The site on this helix-turn-helix transcriptional regulator from Roseobacteraceae posed a mixed chemical problem. An antibody Fv had to accommodate aromatic and aliphatic side chains, charges of both signs and exposed backbone, spread across helices, strands and loops. All structures were models, and their effects on binding were computed rather than measured.

Target: MQSATTAPAVPAHHSFARLPAAIDQSGLSRSTIYDLVQRGLFPPPIKAGPKLALWVRSEISAWCAAQIAGKSEDEIKALIVSLVEARKDAA

Starting Fv: VH: QVQLVESGAEVKKPGSSVKVSCKASGGLSSTDLYSWVRQAPGQGPEWMGGIPLIDRIPKYAPKFQGRVTITADDFAGTVYMELSSLRSEDTAMYYCAKSDPFTPRGAMDVWGKGTTVTVSS VL: QSVLTQPPSVSAAPGQKVTISCSGSSSNIGSYYVSWYQQLPGTAPKLLIYDNNKRPSGIPDRFSGSKSGTSATLGITGLQTGDEADYYCGTLDRSEIFGAVFGGGTKLTVL

The predicted pose of the binder on its target:
């Protein structure tokens, strides 16, 4: 039986990763993260300053869950769009 | 907005090398990707290579691999491109351009004015 | 040869509309976001459209972009004589090891 816990929400608190931590959490190489972001297949970072790019850790987790679930490329693109749109409501 | 200024025009003999600089107003941002793009007379732009400043590992178009070297100097706020073994076909306008590899995705949003390299005997 | 294919020229009268096509492959336009650049005579290229269909600040809404499959299109309405320029599409290409690729350019003449 499916329950509400099988459709988990993004965690209530937010935390950030710089690139090395995003590599560690995702299991992707630096070049793969660059490529997937540029293709719309990995969450893009927030540019918090001219020299500061931060990934939202819960978004990386959502991406990982989609990979575990075997989601298609189109489904992952849709996920990334929804994650970025959801940033507007984080305030 | 960042302004990019390339070094002055150069006339070179075949077989020599040229090194062009690109100074960024306000210095280099570690989140940016700097590219060198050339444009021969009457032709479209041709990407030569670039250097993402987050790791400073340059990437080169296969056509230029082995002849081009791209480096960056944070202290000088400057990116360099050196092209060796010059030929007449290398006569072109050379631009530096800046993009953010993450947002906007890969678009070159700032271009220098360009500098001419003329290769003639 | 440019990696992306554009018509070499287009023309239309002031006030009219043109479209400029850009044809690529699955390794470039099919995989990556498309940008468009305007190059006025004697000047450097200027970013006109990014992320397929978005305009930087200062670009009027009579410039538009779209992408479908392995092709992209730039639309220009309300043509003005100041729009005479070369227009280039650009994107990334997986076969060029994260390298940028461009179209050969389209010369727009406003008659």
């Amino acid at each position: 039986m499916q329950s509400a816990t099988t459709a988990p929400a993004v965690p209530a608190h937010h935390s950030f990763a710089r690139l090395p931590a995003a590599i560690d959490q995702s299991g992707l190489s630096r070049s793969t993260i660059y490529d997937l972001v540029q293709r719309g297949l990995f969450p893009p970072p927030i540019k918090a300053g001219p020299k500061l790019a931060l990934w939202v850790r819960s978004e990386i987790s959502a991406w990982c869950a989609a990979q575990i679930a075997g989601k298609s490329e189109d489904e992952i693109k849709a996920l990334i769009v929804s994650l970025v749109e959801a940033r507007k409501d984080a305030a | 907005q960042v302004q990019l200024v390339e070094s002055g025009a150069e006339v070179k003999k075949p077989g020599s090398s040229v090194k062009v600089s690109c100074k960024a107003s306000g210095g280099l941002s570690s989140t940016d990707l700097y590219s060198w793009v050339r444009q021969a007379p009457g032709q479209g732009p041709e990407w030569m290579g670039g250097i993402p400043l987050i790791d400073r590992i340059p990437k080169y178009a296969p056509k230029f691999q082995g002849r081009v070297t791209i480096t960056a100097d944070d202290f000088a706020g400057t990116v360099y491109m050196e092209l060796s073994s010059l030929r007449s076909e290398d006569t072109a306008m050379y631009y530096c351009a800046k993009s953010d590899p993450f947002t906007p995705r890969g678009a070159m949003d700032v271009w220098g004015k360009g500098t001419t390299v003329t290769v003639s005997s | 040869q440019s990696v992306l294919t554009q018509p070499p020229s287009v023309s239309a009268a002031p006030g009219q509309k043109v479209t400029i096509s850009c044809s690529g492959s699955s390794s470039n336009i099919g995989s990556y976001y498309v940008s468009w650049y305007q190059q006025l005579p004697g000047t450097a290229p200027k970013l006109l459209i990014y992320d397929n269909n978005k305009r930087p600040s200062g670009i009027p809404d009579r410039f538009s972009g779209s992408k479908s499959g392995t092709s992209a299109t730039l639309g220009i309405t309300g043509l003005q004589t100041g729009d005479e320029a070369d227009y280039y599409c650009g994107t990334l290409d997986r076969s060029e090891i994260f390298g940028a690729v461009f179209g050969g350019g389209t010369k727009l003449t406003v008659l």

Antibody residues are marked HC (heavy chain) or LC (light chain), and unmarked residues belong to the target. Numbering is sequential along each chain. Each round was compared with the template, the best design up to that point.

In round 1, HC p.Asp55Leu came out behind in the prediction. The CDR-H2 aspartate had rested against helical Arg30 in a salt bridge, which leucine cannot form. The variant could not be placed reliably, so losing this polar contact was only a plausible cause.

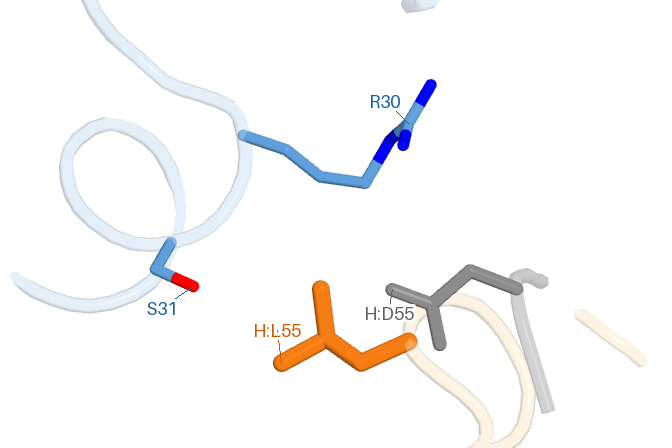
HC p.Asp55Leu is shown near Arg30 and Ser31, with the old side chain gray, the new one orange and target residues blue. The close-ups each come from a single predicted structure, whose polar contacts are dashed; the text counts only contacts that most of the models share.

Round 2 combined HC p.Phe102Ser with LC p.Tyr33Glu, and predicted affinity was far lower. In CDR-H3, HC Phe102 had nestled among Tyr34, Val37, Pro45 and Trp55, while LC Tyr33 in CDR-L1 had covered Gln38 and Gly40. No dependable binding geometry emerged, but small or charged replacements probably made poor substitutes for these rings.

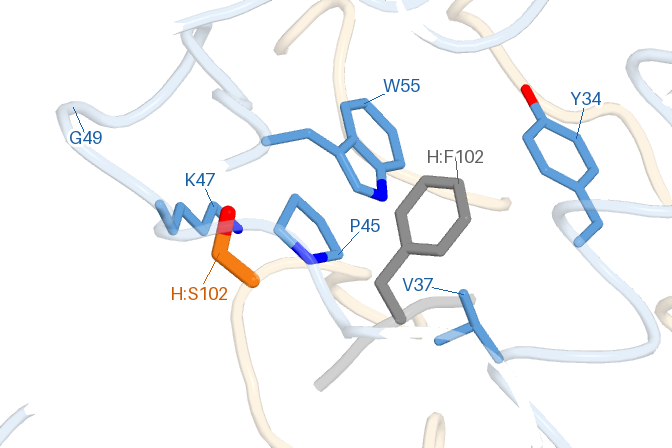
HC p.Phe102Ser is overlaid on the earlier pose beside Tyr34, Val37, Pro45 and Trp55.

HC p.Ser30Leu and LC p.Arg94Glu gave a predicted loss in round 3, with an uncertain pose. The CDR-H1 serine had hydrogen-bonded to the Lys51 backbone, and the CDR-L3 arginine had paired with Asp35 while lying near Arg39. Glutamate might have relieved repulsion from Arg39 only to introduce it at Asp35, and leucine lacked the hydroxyl.

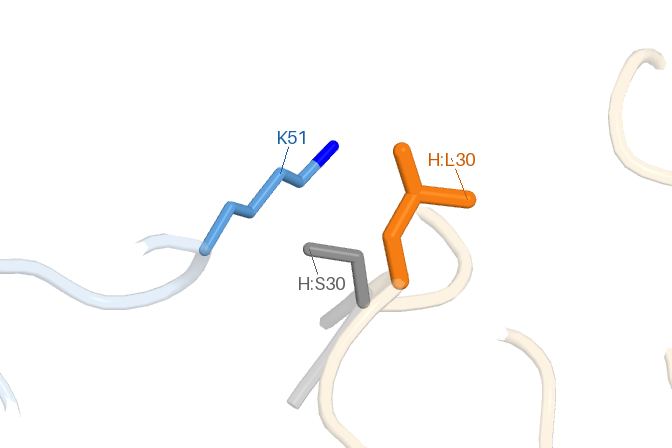
HC p.Ser30Leu is shown beside Lys51.

Round 4 tested LC p.Ile97Leu, which was predicted to stabilize the complex. Isoleucine had made no consistent contact from CDR-L3, whereas leucine lay against helical Ser31, Tyr34 and Asp35. Moving the branch farther from the backbone apparently let it meet the helix. This variant became the template.

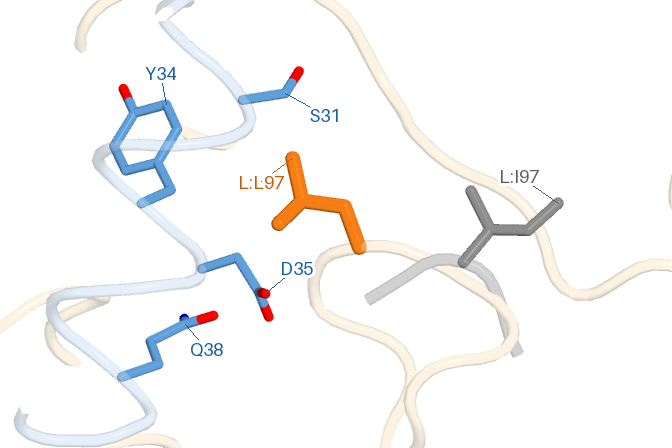
LC p.Ile97Leu is shown with Ser31, Tyr34, Asp35 and Gln38.

In round 5, HC p.Pro101Ala with HC p.Arg105Tyr produced a large predicted loss. These CDR-H3 positions had both engaged the helix: proline touched Tyr34 and bonded through its backbone to Gln38, and arginine leaned on Gln38. The variant's placement was unresolved, and neither swap could be singled out.

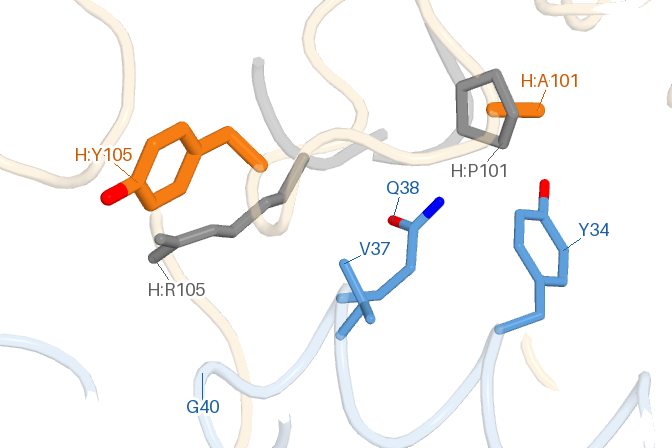
HC p.Pro101Ala and HC p.Arg105Tyr are shown with Tyr34, Val37, Gln38 and Gly40.

HC p.Ser29Tyr and HC p.Pro101Met came out ahead in the prediction in round 6. In CDR-H1, tyrosine traded a hydrogen bond to the Pro50 backbone for packing against that residue, a pairing that suits aromatic rings. Methionine preserved proline's contacts with Tyr34 and Gln38. HC Arg105 regained a bond to the Val37 backbone, although HC Thr31 left Lys51. Both swaps were carried forward.

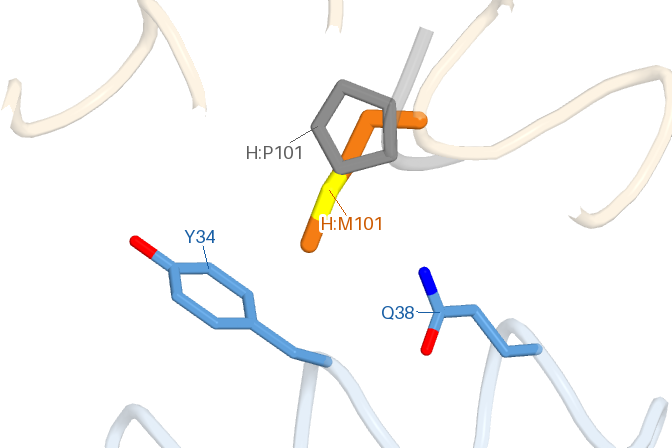
HC p.Pro101Met is shown beside Tyr34 and Gln38.

Predicted affinity was higher with HC p.Ile54Met and HC p.Arg56Gly in round 7. Methionine kept isoleucine's contact with Leu19 but exchanged Tyr34 for Trp55, perhaps because its flexible chain fitted this nonpolar surface. Neither residue at HC position 56 engaged the target steadily. The pair entered the template, their contributions unseparated.

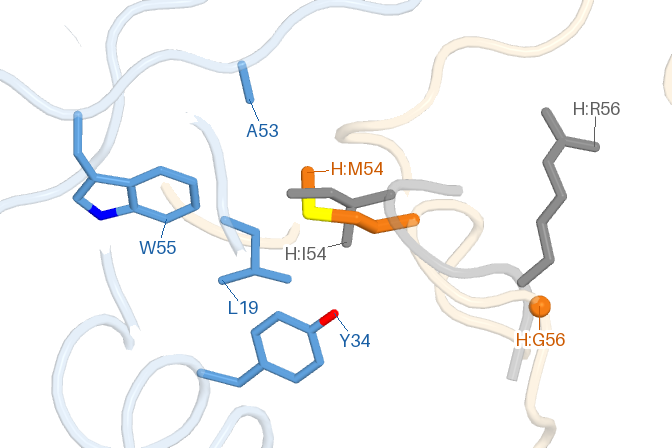
HC p.Ile54Met and HC p.Arg56Gly are shown with Leu19, Tyr34, Ala53 and Trp55.

Round 8 paired HC p.Arg105Leu with LC p.Tyr32Phe and was predicted to destabilize the complex greatly. The arginine had bonded to the Val37 backbone and touched Gln38 and Gly40. The CDR-L1 tyrosine had bonded to Asp35 while covering Gln38 and Arg39. Both swaps removed side-chain hydrogen-bond donors, a likely cost, though no trustworthy pose was obtained.

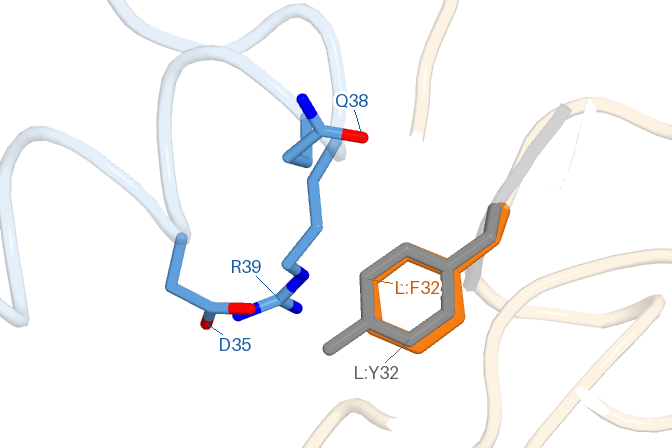
LC p.Tyr32Phe is overlaid on the earlier pose with Asp35, Gln38 and Arg39.

In round 9, HC p.Asp100Ile and HC p.Thr103Val fell far behind in the prediction. Isoleucine only grazed Lys47, the strand residue with which aspartate had formed a salt bridge, and valine lost threonine's contact with Pro44. A backbone bond from HC Leu28 to Lys51 also disappeared. This part of CDR-H3 seemed to need polarity.

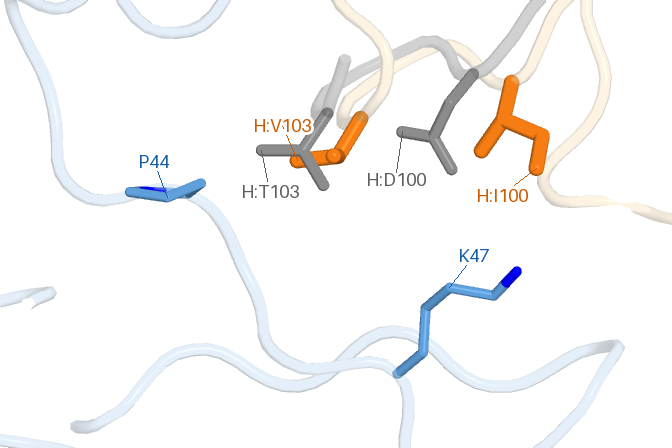
HC p.Asp100Ile and HC p.Thr103Val are shown with Pro44 and Lys47.

HC p.Met101Tyr with LC p.Leu92Gln lowered predicted affinity in round 10. Both replacements retained the old contacts, tyrosine with Tyr34 and Gln38, and CDR-L3 glutamine with Gln38. However, HC Asp55 lost a hydrogen bond to Tyr34 and LC Phe98 left Gln38, suggesting that the cost fell on neighbors.

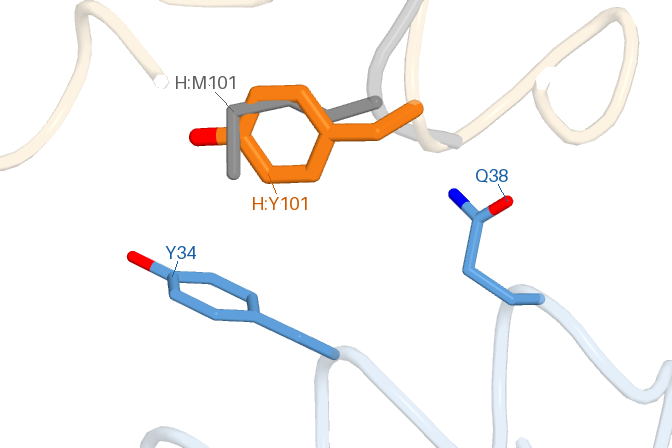
HC p.Met101Tyr is shown beside Tyr34 and Gln38.

Round 11 introduced HC p.Arg105Lys and LC p.Tyr32Leu, for a large predicted loss. Lysine scarcely reached Gln38 and lost arginine's contacts with Val37 and Gly40. Leucine kept Arg39 but gave up Asp35 and Gln38. Conserving charge at one position and hydrophobicity at the other was not enough.

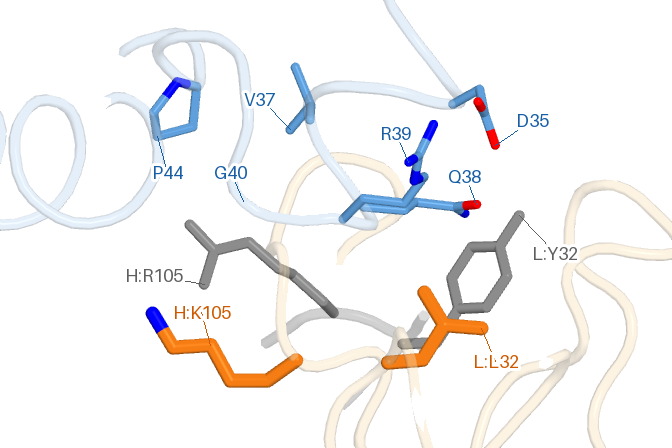
HC p.Arg105Lys and LC p.Tyr32Leu are shown with Asp35, Val37, Gln38, Arg39 and Gly40.

Predicted affinity was much lower after HC p.Asp55Gly and LC p.Leu97Gly in round 12. Neither glycine held the target, removing the aspartate's contacts with Arg30 and Tyr34 and the leucine's packing along the helix. The pose shifted, HC Arg105 lost its Val37 bond, and LC Phe98 left Tyr34 and Gln38. The deleted side chains may have helped position the Fv.

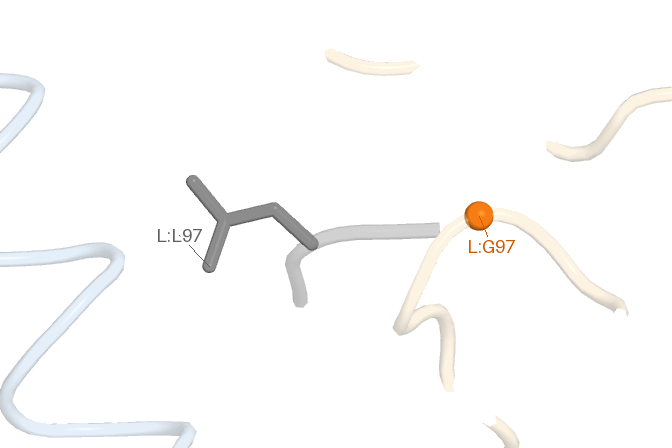
LC p.Leu97Gly is shown with the earlier binder overlaid on the new pose.

LC p.Phe98Trp came out behind in the prediction in round 13. Phenylalanine had rested on Tyr34 and Gln38, but tryptophan only brushed Gln38, and adjacent LC Leu97 lost Ser31 and Tyr34. The larger ring was probably too bulky for this stretch of CDR-L3.

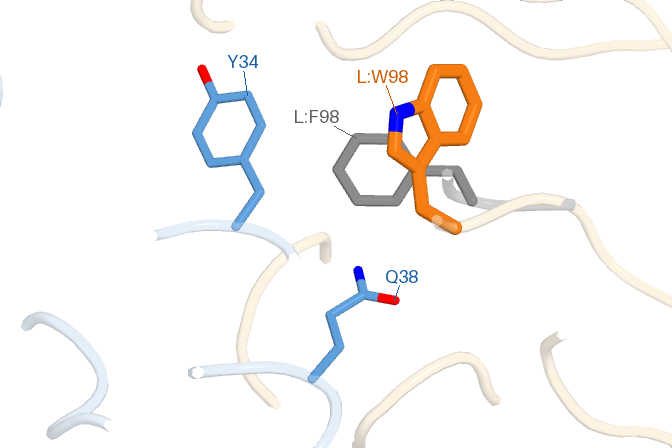
LC p.Phe98Trp is shown beside Tyr34 and Gln38.

Round 14 combined HC p.Leu28Ile with LC p.Gly99Tyr and yielded a predicted gain. Direct contacts did not explain it: isoleucine lost leucine's backbone bond to Lys51 and barely met Pro50, while LC position 99 remained unengaged. Elsewhere, HC Tyr29 reached Gly49, and HC Asp100 and HC Thr103 gained backbone bonds to Gln38 and Lys47, respectively. These may have outweighed lost contacts, including a salt bridge from HC Asp74 to Lys51. Both swaps joined the template.

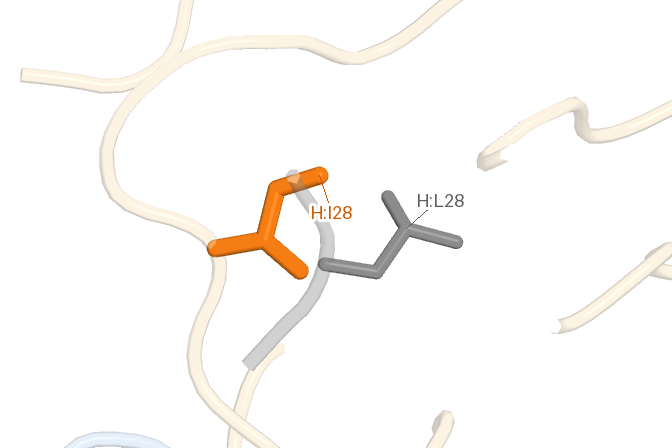
HC p.Leu28Ile is shown with no target residue close enough to draw.

In round 15, HC p.Phe102Met and HC p.Gly106Leu were predicted to destabilize the complex substantially. Methionine touched Pro45 and Ala53 but abandoned Tyr34, Val37 and Trp55. Leucine kept glycine's backbone bond to Gln38 and added packing there, while CDR-H1 contacts rearranged around Pro50 and Lys51. Poorer filling of the hydrophobic patch was the likelier cause.

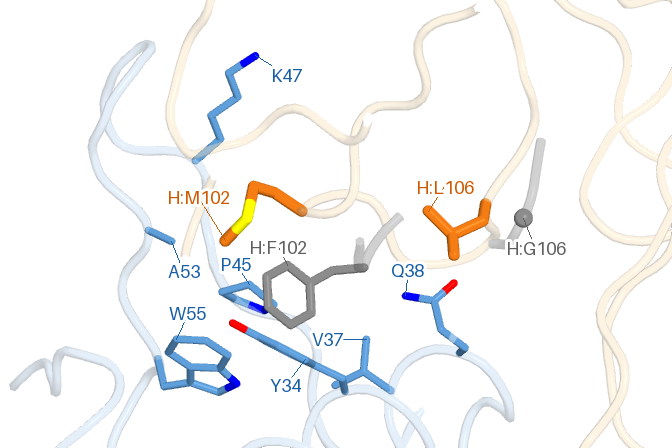
HC p.Phe102Met and HC p.Gly106Leu are shown with Tyr34, Val37, Gln38, Pro45, Ala53 and Trp55.

HC p.Asp55His with LC p.Tyr32Leu finished far behind in the prediction in round 16. The Fv adopted a different pose, with histidine against His14, Ala86 and Ala90 and leucine disengaged. Losing the original hydrogen bonds, to Tyr34 and Asp35 respectively, may have loosened its hold on the helix.

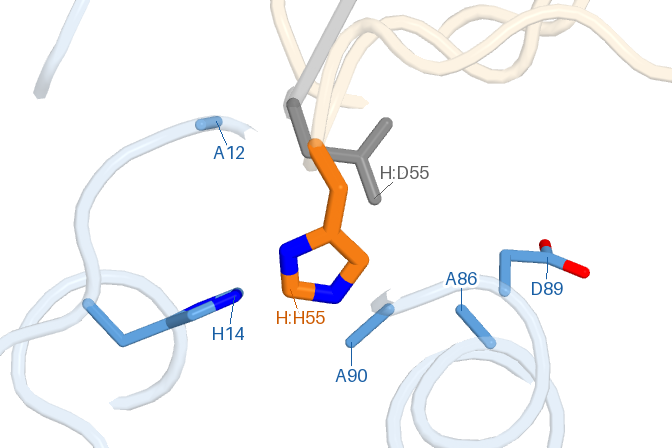
HC p.Asp55His is shown near His14, Ala86 and Ala90, with the earlier binder overlaid on the new pose.

Round 17, with HC p.Thr31Pro and HC p.Gly106Lys, brought a large predicted loss. Proline pressed against Lys47, which threonine had only skimmed, but lysine forfeited glycine's backbone bond to Gln38. The backbone bonds of HC Asp100 and HC Thr103 also vanished, suggesting a disturbed CDR-H3 for which restored contacts with Trp55 and Lys51 did not compensate.

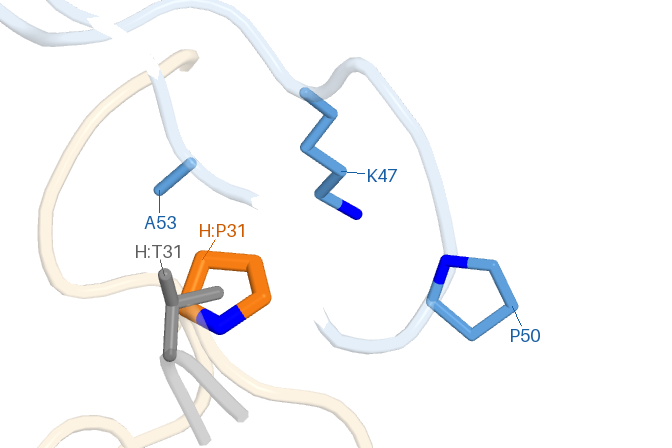
HC p.Thr31Pro is shown with Lys47, Pro50 and Ala53.

Predicted affinity was far lower with HC p.Asp100Glu and LC p.Ser31Phe in round 18. Glutamate retained the Lys47 salt bridge but lost the backbone bond to Gln38, and phenylalanine covered Arg39, which serine had hardly reached. HC Thr103 left Pro44 and Lys47, and LC Tyr32 left Gln38. Either added bulk could have displaced these neighbors, despite new contacts with Lys47 and Lys51.

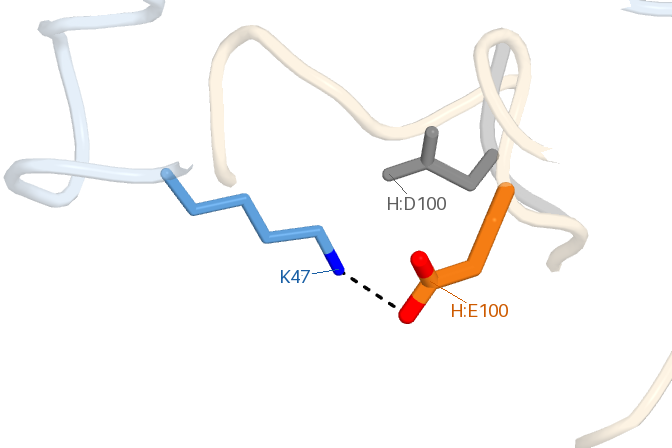
HC p.Asp100Glu is shown beside Lys47.

The round 14 template was the best design overall, far ahead of the start in the prediction and with a confidently modelled interface. It carried HC p.Leu28Ile, p.Ser29Tyr, p.Ile54Met, p.Arg56Gly and p.Pro101Met, together with LC p.Ile97Leu and p.Gly99Tyr.

Final Fv: VH: QVQLVESGAEVKKPGSSVKVSCKASGGIYSTDLYSWVRQAPGQGPEWMGGIPLMDGIPKYAPKFQGRVTITADDFAGTVYMELSSLRSEDTAMYYCAKSDMFTPRGAMDVWGKGTTVTVSS VL: QSVLTQPPSVSAAPGQKVTISCSGSSSNIGSYYVSWYQQLPGTAPKLLIYDNNKRPSGIPDRFSGSKSGTSATLGITGLQTGDEADYYCGTLDRSELFYAVFGGGTKLTVL

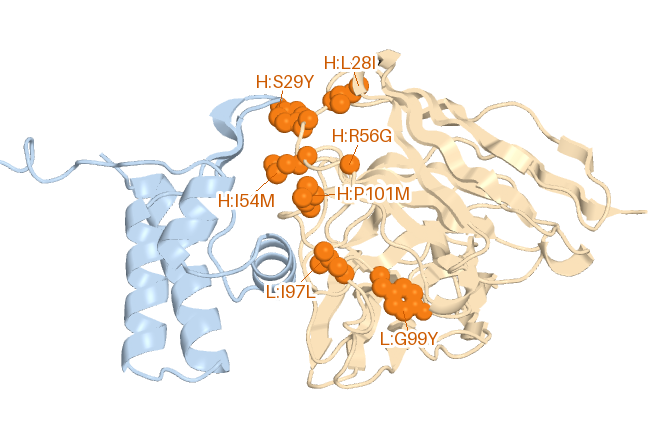
The final complex is shown with the target pale blue, the binder pale orange and changed side chains as orange spheres.

The predictions favored an aromatic ring at HC Phe102 for the patch formed by Tyr34, Val37, Pro45 and Trp55, with HC Met101, LC Leu97 and LC Phe98 packed around Tyr34 and HC Tyr29 over Pro50. Around these, they favored short acids at HC Asp100 for Lys47 and HC Asp55 for Tyr34 or Arg30, donors at HC Arg105 for the Val37 backbone and LC Tyr32 for Asp35, and a CDR-H3 backbone able to bond to Gln38, with glycine kept at HC position 106. They disfavored stripping these polar groups, enlarging LC Phe98, or relying on conserved charge alone. Only the preferences at HC Asp55, LC Leu97 and LC Phe98 were tested by single swaps, and the rest were inferred from pairs.